Reshaping a helical minibinder on the face of a sheet

The binder covered a face of beta strands, along with neighbouring loops, on a cytoplasmic protein from unclassified Candidatus Tectomicrobia (possibly one domain of it). This surface mixed nonpolar side chains with acidic and basic ones, and the 90-residue minibinder met it mainly through helices 2 and 4. All structures were computed, as was every verdict on whether a mutation helped, hurt or preserved binding; nothing was measured.

Target sequence: MGLLTVDLQIHESASLKAKRRVVQSITSRLRQRFNVSVAELDFQDKWQICRIGVGAVANDGRFLDSQLRKALDAIERMGLAVITDFTIEIL

Starting binder: SSEAKKYFGEILEYFKSGSISLEEGKEAMELFMELIAELSKLSDEEVNELLEELEKRAEGMSPSAKKKYNKIANFVLRERRRRRRRRRRR

Here is the predicted structure of the unmutated complex.
Amino acid sequence: MGLLTVDLQIHESASLKAKRRVVQSITSRLRQRFNVSVAELDFQDKWQICRIGVGAVANDGRFLDSQLRKALDAIERMGLAVITDFTIEIL
Amino acid sequence: SSEAKKYFGEILEYFKSGSISLEEGKEAMELFMELIAELSKLSDEEVNELLEELEKRAEGMSPSAKKKYNKIANFVLRERRRRRRRRRRR
Repeated sequence: MGLLTVDLQIHESASLKAKRRVVQSITSRLRQRFNVSVAELDFQDKWQICRIGVGAVANDGRFLDSQLRKALDAIERMGLAVITDFTIEIL
Repeated sequence: SSEAKKYFGEILEYFKSGSISLEEGKEAMELFMELIAELSKLSDEEVNELLEELEKRAEGMSPSAKKKYNKIANFVLRERRRRRRRRRRR
């Protein structure tokens, strides 16, 4: 199992609804491009920050690390939020 | 919380035999994300108490389950340090 956590800053969000719209766009694009599970892990009550989890399952840890780094790059290239921190953990 | 304890226990049950299918792995990953979300609602003291209780339960299981407990527990504690820094910044 591999887990990518990503902390995001959404500078232009003025409501929970606006933040959730951005988060939904990011998560649905990740699900479309990658064979991953995605969920909001923390800061659900904050307007301009979130932490998302991107989970992958495979037998090969190098493949997991590579796929999760590709997902991280995809998040950055979407340009919808600023990545403030991330972790990749092979469990 | 009883929900976090339940999710953590269910994850450990998947790993008690030492191997799991890809489908079981996906189910365990979804439970793990639910666990992390539930832990975000708890105080540091509540998290520490939960981890102590589950450590004792994992000691009574297989070496593979204990190894998985240690990985998850270490991750949880690291994420709580990151969370405390994020909250202080507002």

Each trial mutated the best binder so far, called the reference, and was compared with it.

Trial 1. K68→M, in helix 4, replaced a lysine that hydrogen-bonded to the backbone of target L91. The mutant was predicted to bind better and became the reference. Methionine only grazed L91, so the contacts did not explain the gain, though an uncharged chain may have suited this nonpolar neighbourhood.

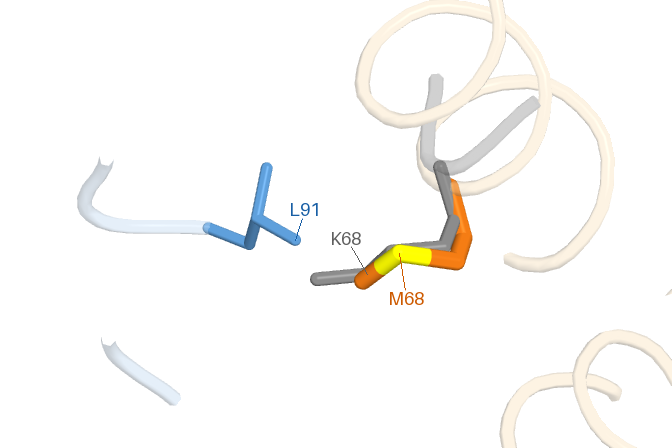
K68→M beside target L91, with the old side chain gray, the new one orange and target residues blue. These views use one predicted model apiece and draw its polar contacts as dashes; the description keeps to bonds found in a majority of the models.

Trial 2. M68→V and R82→E both altered helix 4. M68 had brushed target L91, while R82 formed salt bridges with target D7 and D85, hydrogen-bonded to T5 and lay against T87. The modelled interface deteriorated sharply, and the pair was dropped. Neither new residue held a lasting contact. Putting an acid near the target's aspartates was the likelier cause, although valine may have contributed.

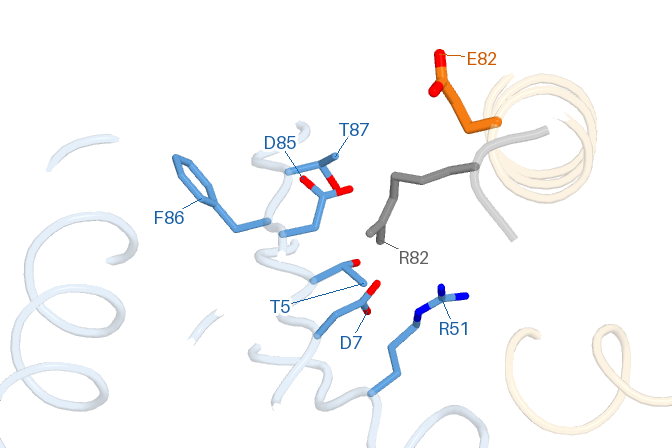
R82→E with target T5, D7, R51, D85 and T87.

Trial 3. I36→Q changed a helix 2 residue resting on target L41, and R90→Y changed the binder's tip, which skimmed target I49. Predicted affinity was much lower, so neither was kept. Glutamine still met L41, tyrosine found no stable partner, and helix 2 lost contacts with target L3, V57 and A58. A polar amide probably made a poor neighbour for leucine.

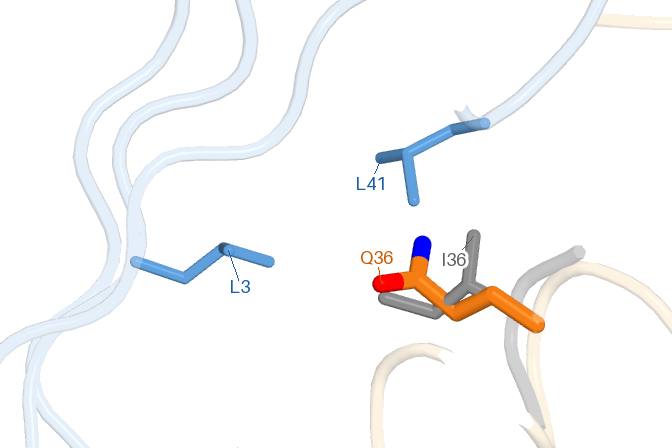
I36→Q with target L3 and L41.

Trial 4. In helix 4, K71→S shortened a side chain lying against target L91, and E79→R reversed a charge that paired with target R51 and hydrogen-bonded to T87. By the model, this binder was less likely to bind, and it was set aside. Serine scarcely reached L91, while arginine touched target T5 but sat near the positive R51. Lost packing and repulsion were both plausible causes.

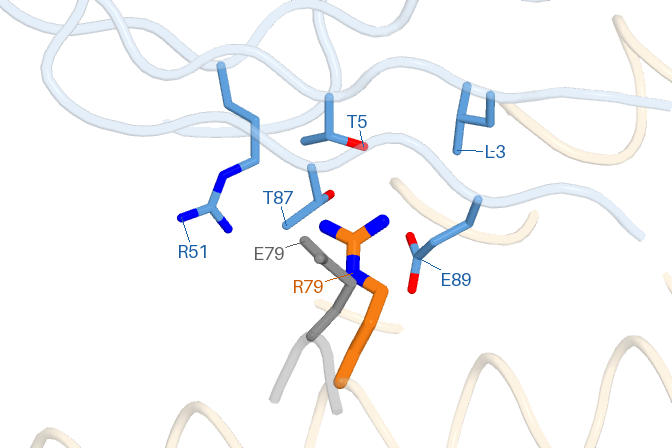
E79→R with target T5, R51, T87 and E89.

Trial 5. R90→F revisited the terminal residue and its faint contact with target I49. Predicted binding was essentially unchanged, and the reference stayed. Phenylalanine only brushed target Q9 and I49. This position appeared to matter little, which pointed toward the glutamine as the problem in trial 3.

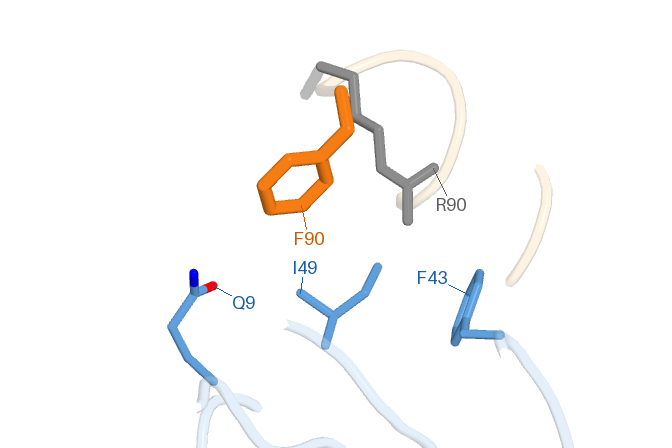
R90→F with target Q9, F43 and I49.

Trial 6. L22→E and M29→F fell in helix 2, where L22 covered target V57 and A58, and M29 lay across target M1, G2, L3 and G55. The mutant was predicted to bind far worse and was discarded. Glutamate kept just a trace of contact with V57. Phenylalanine touched target M1, L3, S37, V54 and G55. Either a charge on a nonpolar patch or a rigid ring replacing a flexible chain could have been responsible.

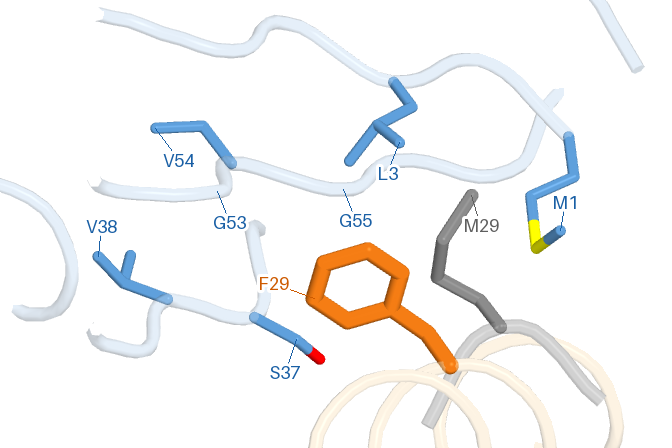
M29→F with target M1, L3, S37, V54 and G55.

Trial 7. K26→E and R83→E reversed the charges of a helix 2 residue touching target V57 and a helix 4 residue salt-bridged to target D42. The modelled interface held about level, and neither was adopted. E26 still touched V57. E83 paired with target R51 but approached the acidic D7, and binder E79 lost its own bridge to R51, so gains and losses may have cancelled.

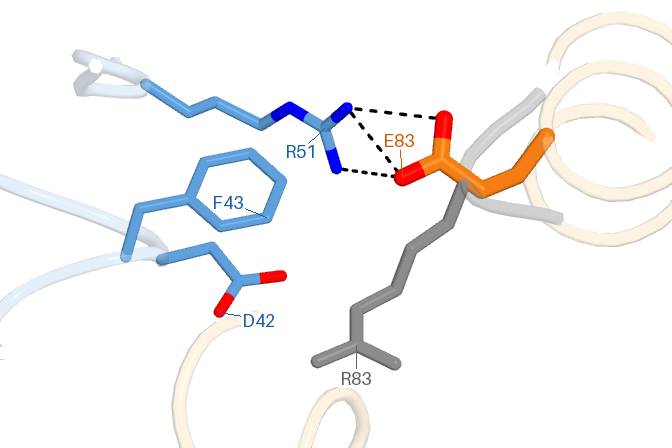
R83→E with target D42, F43 and R51.

Trial 8. L22→I altered the helix 2 contact with target V57 and A58, and F75→Y added a hydroxyl to the helix 4 ring over target L3, T5 and E89. Predicted affinity barely moved, leaving the reference in place. Isoleucine kept leucine's partners, and tyrosine stayed on L3 and E89 while hydrogen-bonding to T5. Binder R82 lost its bond to T5, perhaps offsetting the new one.

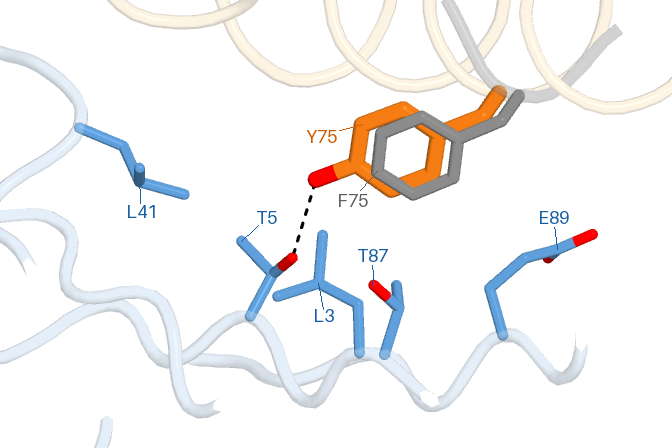
F75→Y with target L3, T5 and E89.

Trial 9. I36→T put a smaller, more polar residue where isoleucine met target L41. The model made binding less likely, and isoleucine stayed. Threonine still reached L41, but binder M29 lost contact with target L3, and binder M33 with L41. As with glutamine, polarity seemed to disturb this nonpolar cluster.

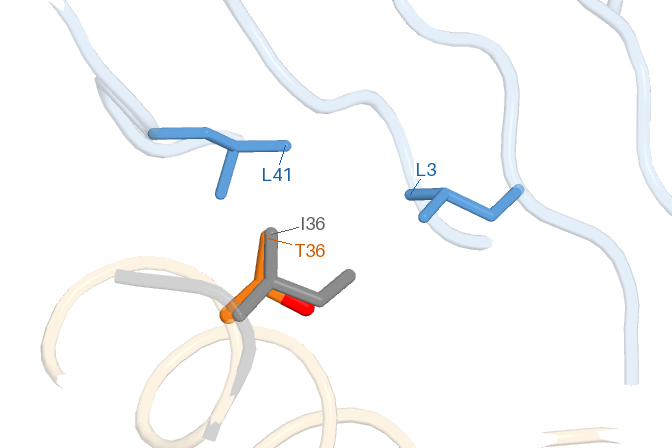
I36→T with target L3 and L41.

Trial 10. G25→A and M33→L were both in helix 2. G25 had hardly reached target M1 and V57, while M33 contacted target L3, S37, V38, L41 and G53. The modelled interface improved, and both mutations entered the reference. Alanine settled against V57, and leucine exchanged L3 for A39. The added methyl may have filled a gap and steadied the helix, or leucine may have fitted the strands better; the trial could not separate these.

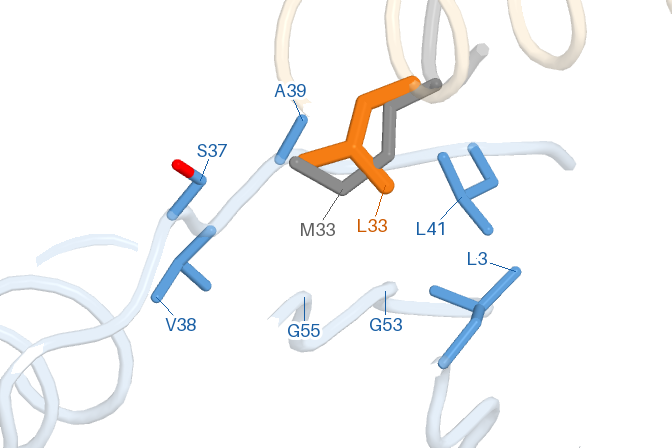
M33→L with target L3, S37, V38, A39, L41 and G53.

Trial 11. E34→K changed a helix 2 residue with no regular target partner, and I36→L rearranged the side chain against target L41. Predicted affinity was higher, and the pair was carried forward. K34 also stayed clear of the target, whereas L36 spanned both L3 and L41. That wider nonpolar reach was the likelier explanation, though an indirect effect of the lysine remained possible.

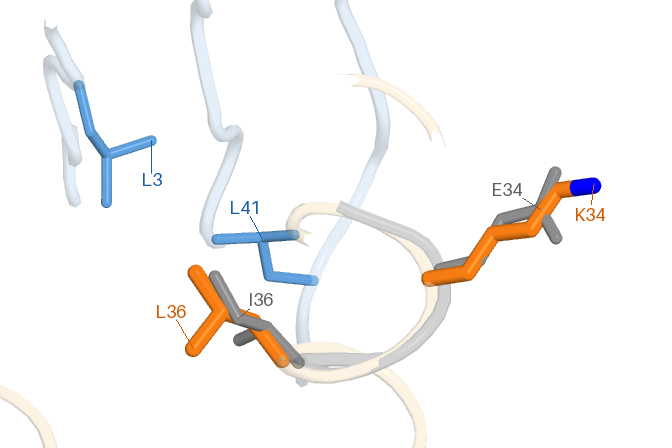
I36→L, made together with E34→K, with target L3 and L41.

Trial 12. K26→Q removed the charge from the residue alongside target V57. The binder was predicted to bind about as well as before, and lysine was retained. Glutamine touched V57 just as lysine and glutamate had, suggesting that this contact relied on the side chain's carbon stem.

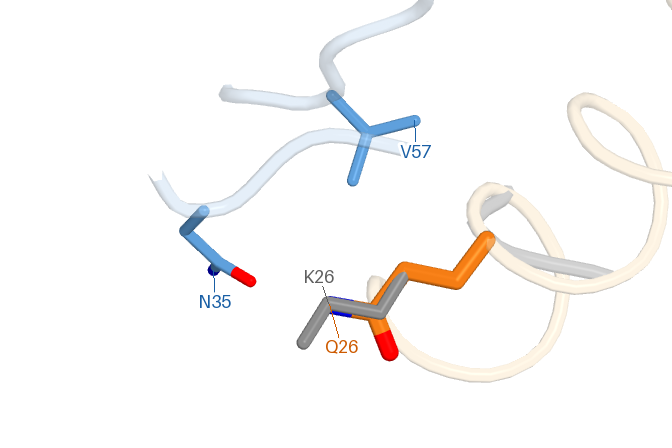
K26→Q with target N35 and V57.

Trial 13. L33→Y placed an aromatic residue where leucine lay on target S37, V38, A39 and G53. Predicted affinity fell steeply, and the mutation was rejected. Tyrosine hydrogen-bonded to target S37 and the backbone of G55, yet binder F15, E30 and L36 lost their respective contacts with target M1, S37 and L3. The ring was probably too bulky to let the helix sit as before.

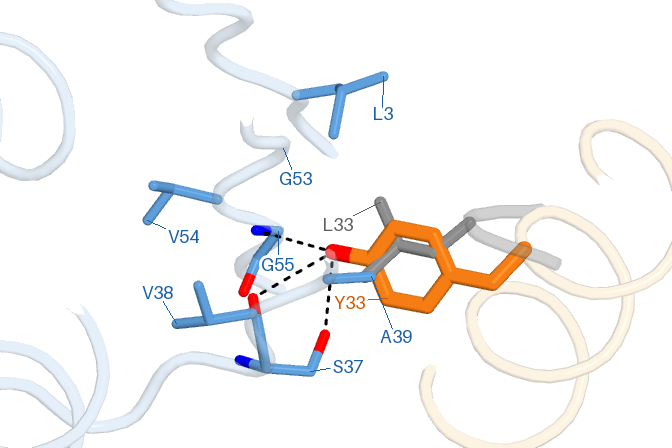
L33→Y with target S37, V38, A39, G53 and G55.

Trial 14. F75→L removed the ring covering target L3 and E89. This mutant was predicted to bind worse, so phenylalanine remained. Leucine kept both partners, but farther along helix 4, contacts with target T87, R51 and T84 disappeared. A broad aromatic side chain may have been needed to seat this helix.

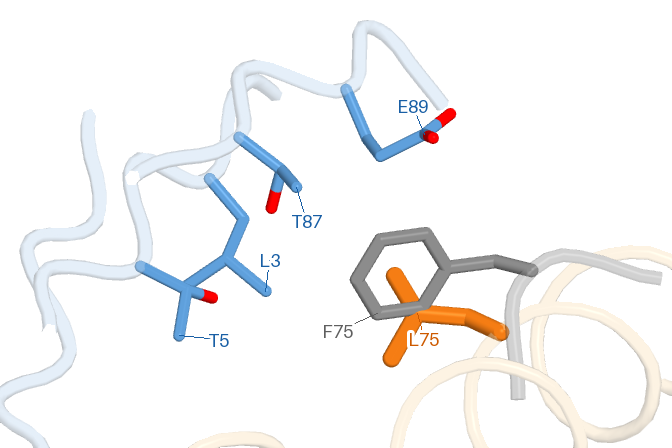
F75→L with target L3, T5, T87 and E89.

Trial 15. S40→V replaced a helix 2 serine that hydrogen-bonded to the backbone of target L41 and touched D42, while E79→R replaced a glutamate now resting on target T87. The modelled interface deteriorated, and both were dropped. Valine kept the D42 contact but could not make the hydrogen bond. Arginine bonded to target T5 but again sat near R51, so repulsion was a recurring, though untested, explanation.

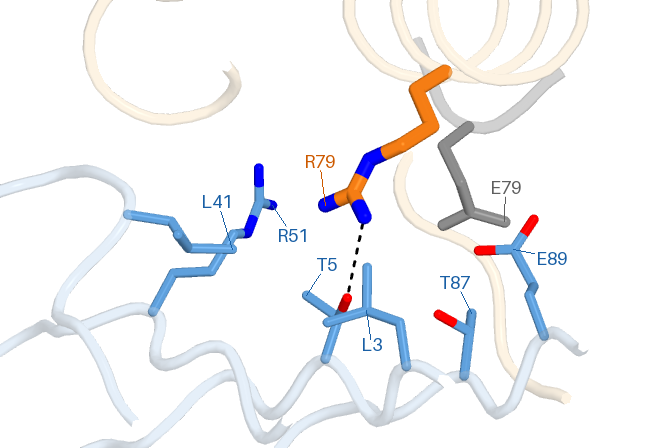
E79→R with target T5, R51, T87 and E89.

Trial 16. E30→D shortened a helix 2 residue hydrogen-bonded to target S37, and F75→Y again modified the ring on target L3 and E89. By the model, binding was about equally likely, and the reference stood. Aspartate preserved the S37 bond, and tyrosine added one to target T5. Keeping the ring seemed to matter more than gaining the hydroxyl.

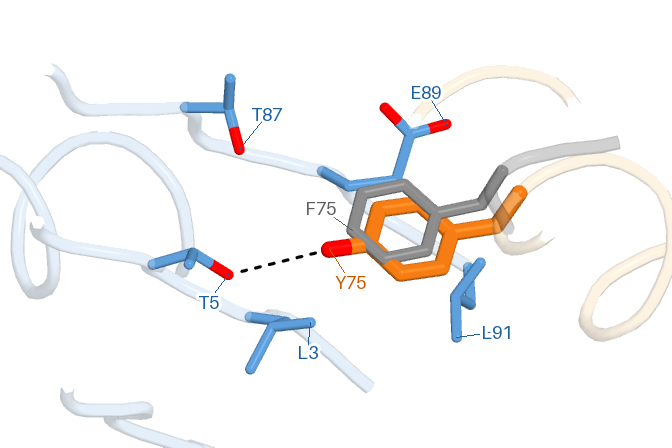
F75→Y with target L3, T5 and E89.

Trial 17. A28→L and S40→Y enlarged helix 2 residues, the first just within reach of target M1 and the second bonded to the backbone of target L41. Predicted affinity was far lower, and neither was kept. Leucine contacted M1 and tyrosine met target L41, D42 and R51, but the backbone bond vanished and binder F15, L22 and L36 all lost contacts. The extra bulk may have displaced the helix.

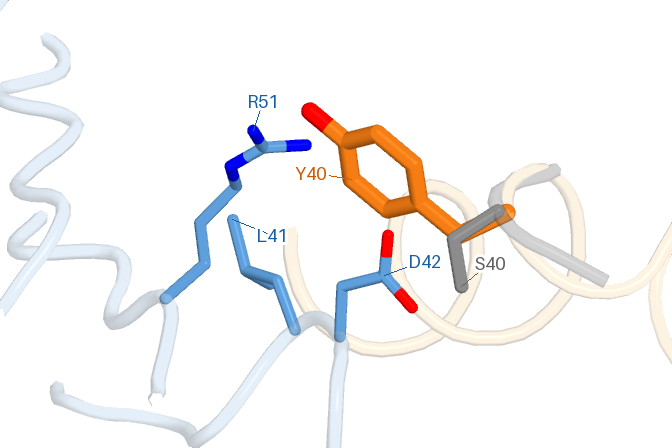
S40→Y with target L41, D42 and R51.

The best design was the reference from trial 11, carrying G25→A, M33→L, E34→K, I36→L and K68→M. It was predicted to bind far better than the start, with a confidently modelled interface.

Final binder: SSEAKKYFGEILEYFKSGSISLEEAKEAMELFLKLLAELSKLSDEEVNELLEELEKRAEGMSPSAKKMYNKIANFVLRERRRRRRRRRRR

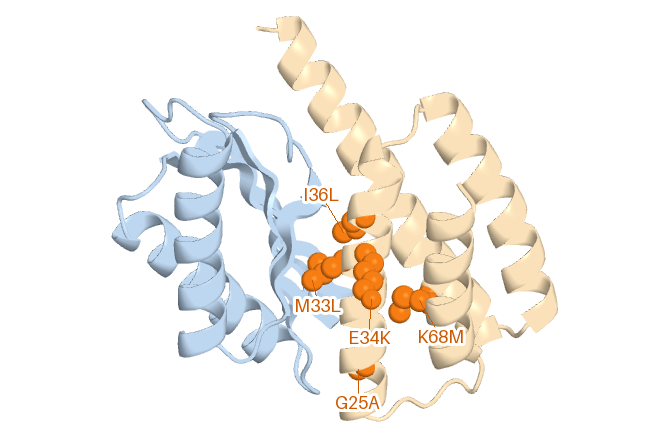
The final complex, with the target pale blue, the binder pale orange and side chains that differ from the start as orange spheres.

Against this target, the predictions favored closely fitting nonpolar side chains on binder helix 2: leucine or isoleucine at 22 and alanine at 25 by target V57, methionine at 29 over M1 and G55, F32 and L36 on L3, and leucine at 33 over S37 to A39. Small S40 supplied a hydrogen bond to the backbone of target L41. On helix 4, they favored methionine at 68, which ended up against target M1, and an aromatic ring at 75. The best design also kept binder K71 on target L91, R78 paired with target E89, and R82 and R86 paired with target D85.

Binder positions 26 and 90 appeared tolerant. The predictions argued against polar residues at 36, tyrosine at 33 and leucine at 75. On the weaker evidence of paired mutations, they also discouraged acids at 22 and 82, arginine at 79, and extra bulk at 28, 29 and 40.